# Side-chain swaps in a nanobody against GXN74_03930

The target is the putative regulatory protein GXN74_03930 from Eubacteriales.

Target sequence: MKNQFVNIGFGSFVATDKIVSIVKPEAAPIKRMVQHAKETQMLVDATAGRRTRAVLVMNDGHVVISGIQVETIINRFEDKNKE

Starting nanobody, numbered sequentially along the chain: EVQLVESGGGVVQPGGSLRLSCAASGFTISDAIMYWYRQAAGIERELIASIFHGGLTSYVDSVKGRFTISRDNSENTMYLQMNSLRAEDTGLYYCTAIRLYWRRRGSLFDEYWGQGTLVTVSS

Co-folded model of the target and the binder:
């Protein structure tokens, strides 16, 4: 069985088969996506109060924000999915 | 070439209904997150409805219960059914899409916008 969860920092994990994409937070379309998720109660804040460094788009429409870098999460995600 | 083309706007009395269409070409709409925005004169664009990759939908409070977003993957077209229209719904309606790609070096995305279709609700 493949690894089912990836560590997104500060004690938070997400299911790897539910991730659509992991993107940087700075582009305007991504900022709008995060704001919309907040307004519709679809935002999951996993930053533990740190600056947002990654945005995870989930297949059910939830948007998860994380305080660890996109590249770090992607490396953890890809390593787990290759096994 | 990617295109989004809105249609179905027009003039309608309060309480009436309209159905907007957003025909997509150059990509498959089920591979994208798609949104409807509207813009009234002198106001910033506002997001009103979303449809996600798996077909799940969300709405802002001002349209919930009155508007329904849907899509027909065989026609590659998204729709917005607008019922119980009010004067405050008057504006230019845009469809948008965000395509998300998975790559080894990191995720990429593209954003596309239509030209808009005008909805006027007046007595």
């Amino acid at each position: 069985m493949k690894n089912q969860f990836v560590n997104i920092g500060f004690g938070s994990f997400v299911a790897t088969d539910k991730i659509v994409s992991i993107v940087k937070p700075e582009a305007a379309p991504i900022k709008r996506m995060v704001q919309h998720a907040k307004e519709t109660q679809m935002l999951v804040d996993a930053t533990a109060g740190r600056r947002t460094r990654a945005v995870l788009v989930m297949n059910d429409g939830h948007v998860v924000i994380s305080g660890i870098q996109v590249e770090t999460i992607i490396n953890r995600f890809e390593d787990k999915n290759k096994e | 070439e990617v295109q989004l083309v809105e249609s179905g706007g027009g003039v309608v009395q309060p309480g009436g209904s309209l159905r907007l269409s957003c025909a997509a070409s150059g990509f498959t709409i089920s591979d994208a997150i798609m949104y409807w925005y509207r813009q009234a004169a002198g106001i910033e664009r506002e997001l009103i409805a979303s449809i996600f990759h798996g077909g799940l939908t969300s709405y802002v409070d001002s349209v919930k219960g009155r508007f329904t977003i849907s899509r027909d993957n065989s026609e590659n077209t998204m729709y917005l059914q607008m019922n119980s229209l009010r004067a405050e719904d008057t504006g230019l309606y845009y469809c948008t899409a965000i395509r998300l790609y998975w790559r080894r070096r990191g995720s990429l995305f593209d954003e596309y916008w239509g030209q808009g279709t005008l909805v006027t609700v007046s007595s």

None of these binders was made or assayed, so every structure and every effect on binding is a prediction.

## 1. L100N+G106I

What happens when the binder's CDR3 takes asparagine for Leu100 and isoleucine for Gly106?

Prediction: L100N+G106I is predicted to diminish binding sharply, so the starting design stays. Binder Leu100 had rested against target Ser21 and Val57, while binder Gly106 grazed target Ile74. The mutant cannot be placed reliably on the target. Lost hydrophobic packing or crowding could be responsible, but the swaps are not separated.

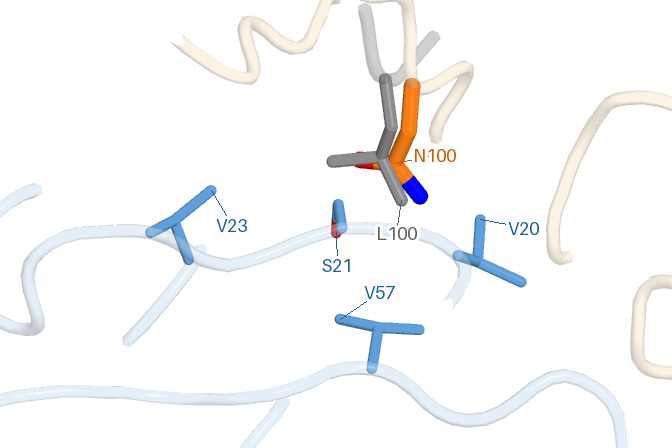
L100N near target Val20, Ser21, Val23 and Val57, with the old side chain gray, the new one orange and target residues blue. Only one of the repeated predictions is pictured each time, with dashes for its possible hydrogen bonds; only those that persist from model to model count as bonds in the text.

## 2. L56N

How does asparagine compare with Leu56 in the binder's CDR2?

Prediction: L56N is predicted to boost binding and is carried forward. Both side chains lie against target Asp60, but a polar amide probably suits that acidic loop better than a hydrocarbon does. Elsewhere, binder Phe52 gains packing with target Val57 and Val63, and binder Arg104 forms a salt bridge to target Glu78.

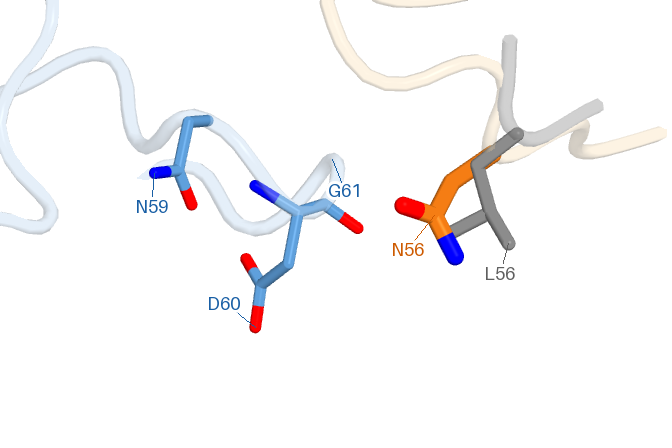
L56N beside target Asn59, Asp60 and Gly61.

## 3. L100F

What does an aromatic ring do in place of binder Leu100?

Prediction: A boost in binding is expected from L100F, which joins the best design so far. Phenylalanine keeps leucine's contacts with target Ser21 and Val57 and extends to Val23 and Met33, although binder Phe52 leaves target Val57. The larger ring appears to fill a mostly hydrophobic patch between the target's strands and a helix.

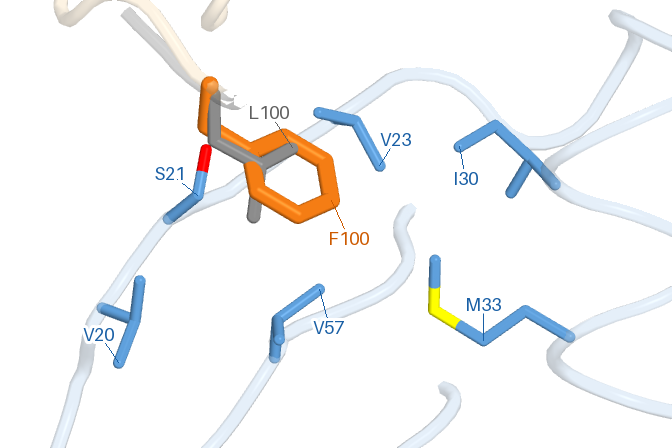
L100F among target Ser21, Val23, Met33 and Val57.

## 4. I98D

What follows if Ile98 in the binder's CDR3 becomes aspartate?

Prediction: I98D is computed to diminish binding severely and is dropped. Isoleucine only brushes target Pro29 and Met33, yet the mutant has no dependable bound model. A likely reason is the cost of stripping water from a carboxylate beside nonpolar residues.

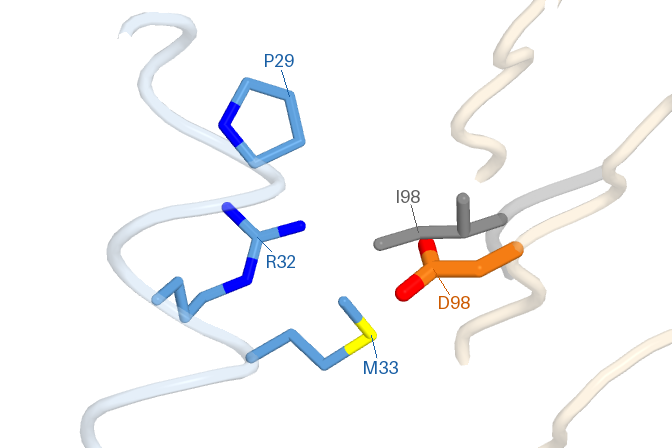
I98D with target Pro29, Arg32 and Met33.

## 5. Y35L

How does the binder fare with leucine for Tyr35 in CDR1?

Prediction: Y35L diminishes predicted binding, so tyrosine stays. Its ring lightly touches target Met33 and His36, whereas leucine makes no lasting contact. Binder Ser50 also loses its hydrogen bond to target His36, and other CDR2 contacts shift. The ring may help position its neighbours.

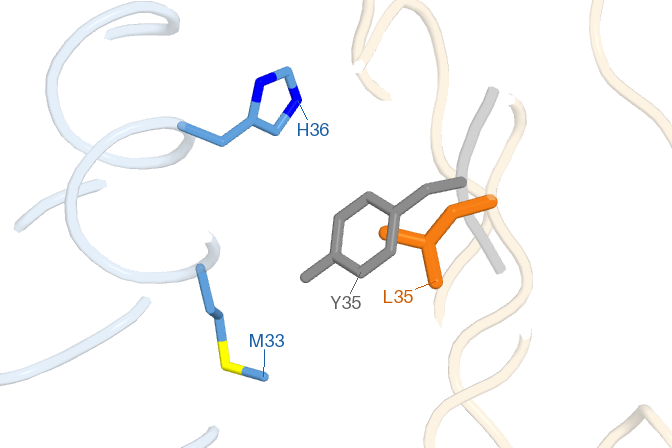
Y35L near target Met33 and His36.

## 6. I33Q

What is the effect of glutamine at binder Ile33, also in CDR1?

Prediction: I33Q is expected to leave binding about the same and is not kept. Packing against target Met33 fades to a light touch, and binder Tyr37 and Ser50 lose hydrogen bonds to target Arg32 and His36, respectively. Gains in CDR2 may compensate: binder Phe52 reaches target Met42 and Asp60, and binder Asn56 bonds to the Asp60 backbone.

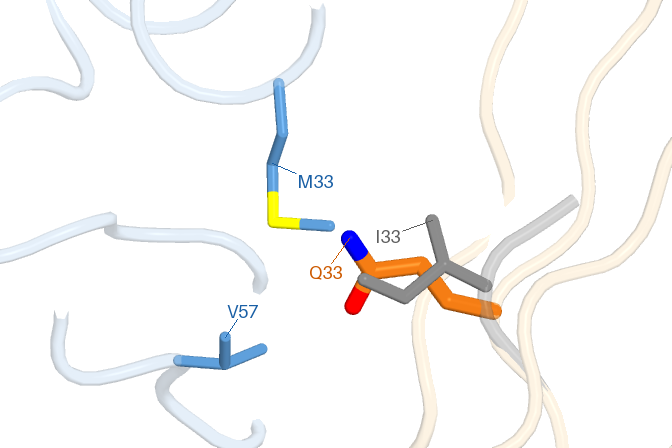
I33Q with target Met33 and Val57.

## 7. F52R

What happens when arginine replaces Phe52 in the binder's CDR2?

Prediction: F52R is predicted to diminish binding and is set aside. Phenylalanine lies against target Gly61 and Val63. Arginine trades Val63 for Met42 and bonds to the Gly61 backbone, but binder Gly54 loses its backbone hydrogen bond with target Asn59. A flexible, charged chain may seat this loop less well than a flat ring.

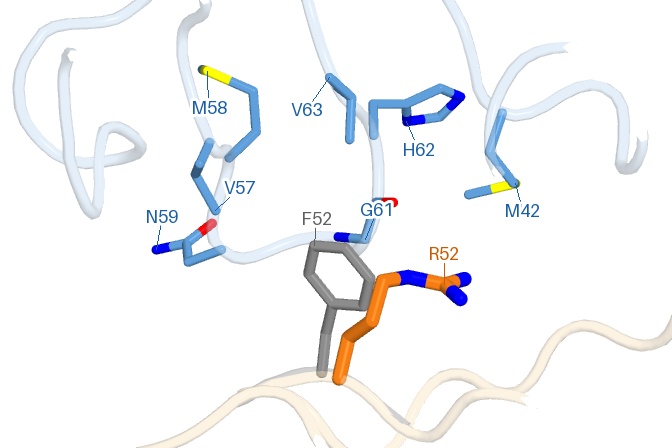
F52R among target Met42, Asn59, Gly61 and Val63.

## 8. R105Q+S107N

How do amides at the binder's CDR3 positions 105 and 107 affect it?

Prediction: Modelled binding is little changed by R105Q+S107N, and neither swap is kept. Binder position 105 stays at the fringe, near target Lys24, Val70 and Glu71. Binder Asn107 preserves serine's hydrogen bonds with target Ser21 and Ile22 and adds contacts there, with no evident net benefit.

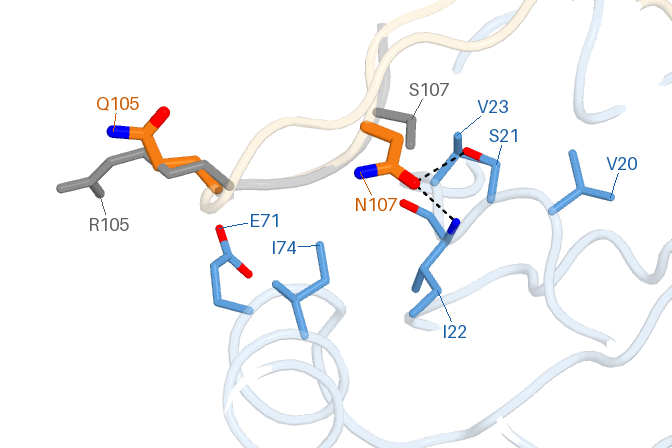
R105Q+S107N near target Ser21, Ile22, Glu71 and Ile74.

## 9. N56S

What if binder Asn56 shrinks to serine?

Prediction: N56S is predicted to hold binding roughly level, so asparagine remains. Packing against target Asp60 gives way to a hydrogen bond with its backbone. Either compact polar residue seems to suit this loop.

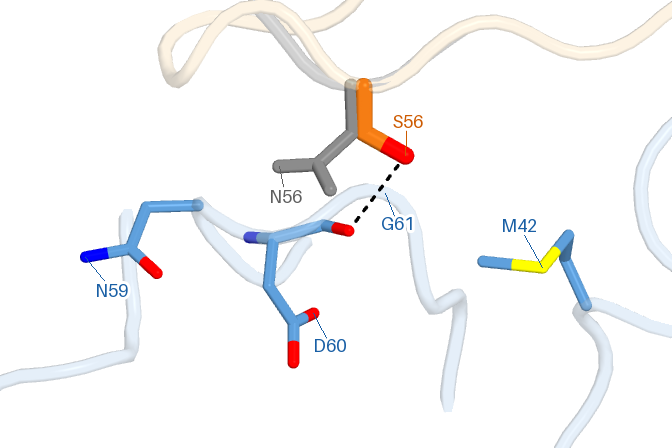
N56S beside target Met42, Asn59, Asp60 and Gly61.

## 10. F52Y

What does adding a hydroxyl to binder Phe52 do?

Prediction: F52Y makes little difference to computed binding and is not adopted. The ring stays on target Gly61 and exchanges Val63 for Asp60, while binder Ser58 gains a hydrogen bond to target His36. Taken with the arginine mutant, this suggests that the ring is the useful feature.

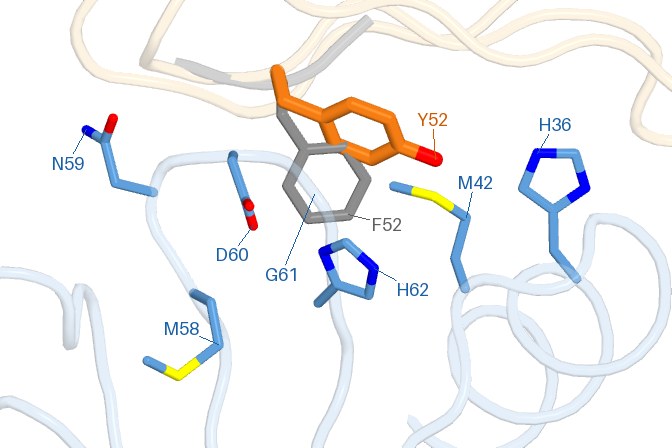
F52Y among target His36, Met42, Asp60 and Gly61.

## 11. N56L

How does leucine fare at binder position 56 now that Phe100 is present?

Prediction: N56L is predicted to diminish binding greatly, and Asn56 stays. Leucine settles against target Met42 instead of Asp60. That hydrophobic pairing looks reasonable, but the variants here consistently suggest a preference for a small polar group. The contacts alone do not explain the size of the drop.

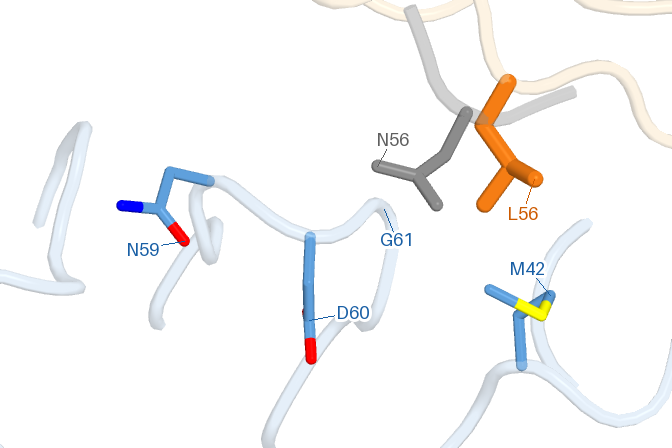
N56L beside target Met42, Asn59, Asp60 and Gly61.

## 12. F100V

What comes of swapping binder Phe100 for valine?

Prediction: Binding is expected to diminish steeply with F100V, which is discarded. Valine retains target Ser21 but loses Val23, Met33 and Val57, and binder Tyr37 moves from target Arg32 to His36. Hydrophobic character alone appears insufficient without the reach to cover this patch.

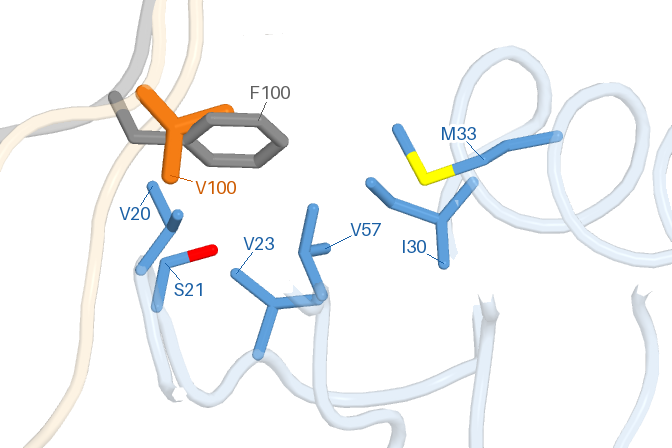
F100V among target Ser21, Val23, Met33 and Val57.

## 13. G106P

How does the binder's CDR3 respond to proline in place of Gly106?

Prediction: G106P leaves predicted binding about where it was and is not retained. Proline presses against target Ile74, which glycine only skimmed, but binder Ser107 loses its hydrogen bonds with target Ser21 and Ile22. The stiffer backbone may gain packing at its neighbour's expense.

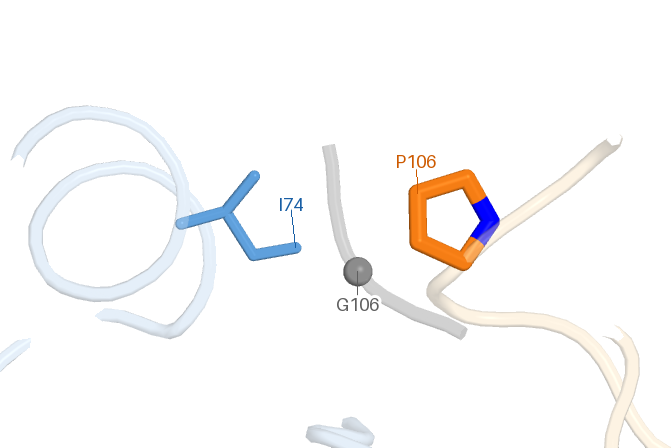
G106P near target Ile74, with the old binder laid onto the new pose.

## 14. G54D+G106A

What happens when binder Gly54 in CDR2 becomes aspartate and Gly106 in CDR3 becomes alanine?

Prediction: G54D+G106A is predicted to boost binding and becomes the best design so far. Binder Asp54 keeps the backbone hydrogen bond with target Asn59 and adds packing against Asn59 and Asp60. Binder His53 gains its own backbone bond to target Asn59. Binder Ala106 makes no persistent contact, which points toward position 54, but replacing either glycine could steady a loop, and neither swap is tested alone.

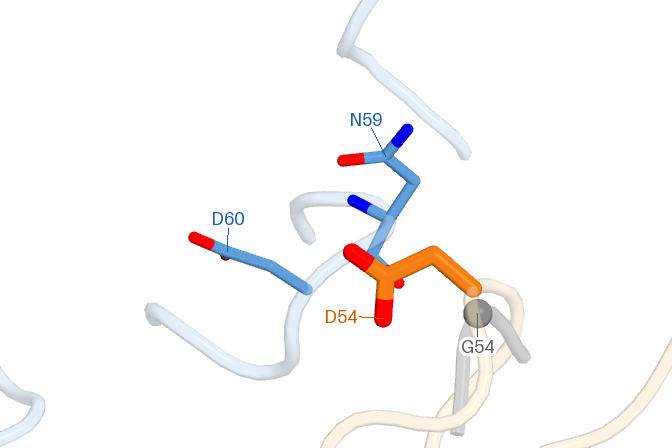
G54D beside target Asn59 and Asp60.

## 15. S58H

What does histidine do in place of Ser58 in the binder's CDR2?

Prediction: S58H is modelled to diminish binding, so serine stays. Serine sits lightly by target His36, Thr40 and Met42, while histidine packs against Thr40, Met42 and Gly61. Meanwhile, packing is lost between binder Phe52 and target Met42, and between binder Asp54 and target Asn59. The added bulk may displace more useful contacts.

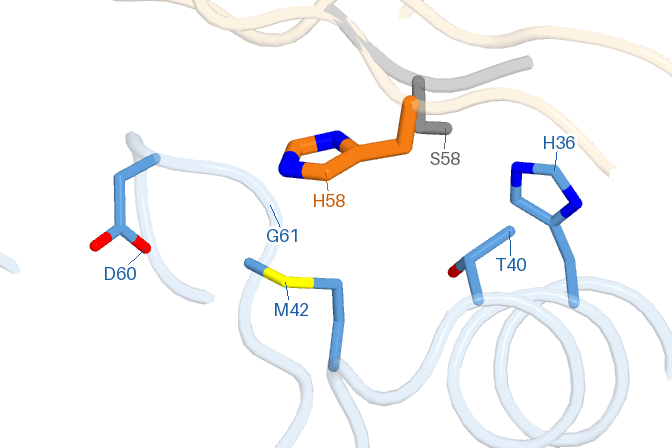
S58H among target His36, Thr40, Met42 and Gly61.

## 16. H53R+F100T

How does the binder fare with arginine for His53 in CDR2 and threonine for Phe100?

Prediction: H53R+F100T strongly diminishes predicted binding and is rejected. Binder Arg53 keeps target Val20 but loses histidine's packing and backbone bond with target Asn59. Binder Thr100 holds only target Ser21, leaving the hydrophobic patch. That echoes F100V, although either swap may contribute.

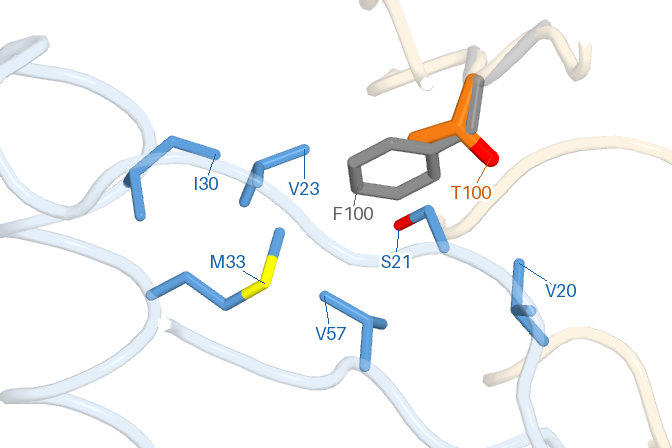
F100T among target Val20, Ser21, Val23, Met33 and Val57.

## 17. Y59N

What if Tyr59 in the binder's CDR2 becomes asparagine?

Prediction: No appreciable change in binding is expected from Y59N, and tyrosine remains. Both residues merely graze target Thr40, suggesting a peripheral position. A new salt bridge from binder Arg105 to target Glu78 brings no clear advantage.

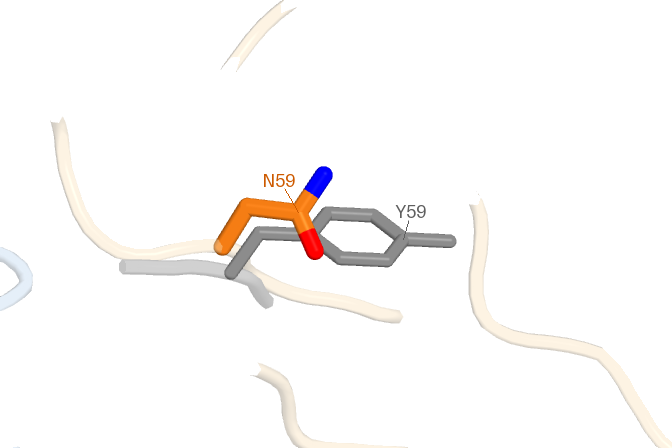
Y59N, with no target residue close enough to be drawn.

## 18. H53R+I98D

What results from pairing arginine at binder position 53 with aspartate at 98?

Prediction: H53R+I98D is predicted to diminish binding drastically and is not kept. Binder His53 had engaged target Val20 and Asn59, with binder Ile98 near target Pro29 and Met33. The mutant's placement is too uncertain to read new contacts. I98D alone behaved similarly and may be sufficient, leaving the effect of H53R unresolved.

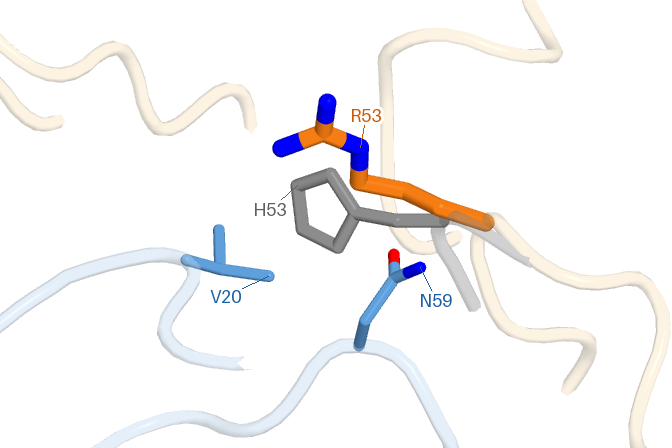
H53R near target Val20 and Asn59.

## 19. S58T+I98F

How do threonine for binder Ser58 and phenylalanine for binder Ile98 perform together?

Prediction: With S58T+I98F, computed binding stays about the same, and neither swap is adopted. Light contacts become firmer, with Thr58 against target Thr40 and Met42 and Phe98 against target Pro29 and Ile30. Binder Phe52 loses target Met42, however. The swaps may each be neutral or may offset one another.

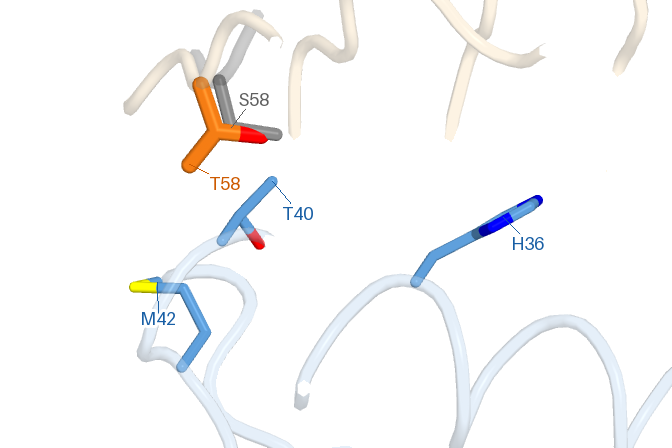
S58T near target His36, Thr40 and Met42.

## What this target wants from a binder

The best design overall carries G54D+L56N+L100F+G106A, which together are predicted to boost binding greatly over the start.

Final sequence: EVQLVESGGGVVQPGGSLRLSCAASGFTISDAIMYWYRQAAGIERELIASIFHDGNTSYVDSVKGRFTISRDNSENTMYLQMNSLRAEDTGLYYCTAIRFYWRRRASLFDEYWGQGTLVTVSS

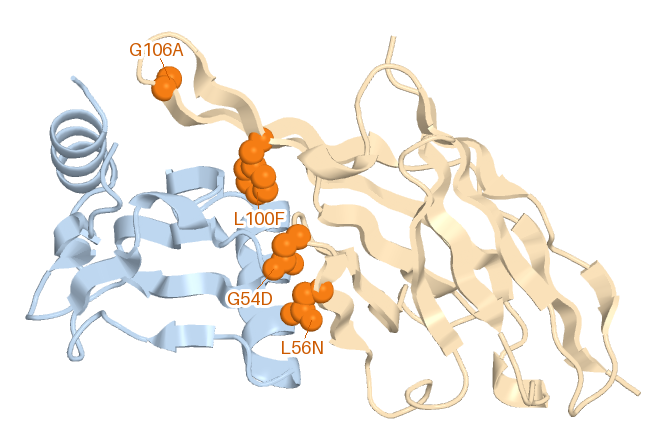
The whole final complex, with the target pale blue, the binder pale orange and side chains that differ from the start as orange spheres.

The predictions favor a large hydrophobic side chain at binder position 100, where phenylalanine spans target Val20, Ser21, Val23, Met33 and Val57. Against the target's Asn59 to Gly61 stretch, they favor an aromatic ring at binder position 52 and a small polar residue at 56, with binder His53 and Asp54 making backbone hydrogen bonds to target Asn59. Asp54 and Ala106 are supported only as a pair.

The confidently modelled final interface also uses binder residues that were never varied. Trp102 lies against target Ile74 and Glu78, Phe109 covers target Ala27, Pro29 and Ile30, Glu111 forms a salt bridge with target Arg32, and Leu47 and Ser50 meet target His36. Binder position 107 bonds to target Ser21 and Ile22 as either serine or asparagine.

On the binder, the predictions disfavor a short side chain at 100, aspartate at 98, leucine at 56 or 35, arginine at 52 and histidine at 58. They favor added contacts that suit the local chemistry, and contacts added at the edge of the interface often bring no predicted gain.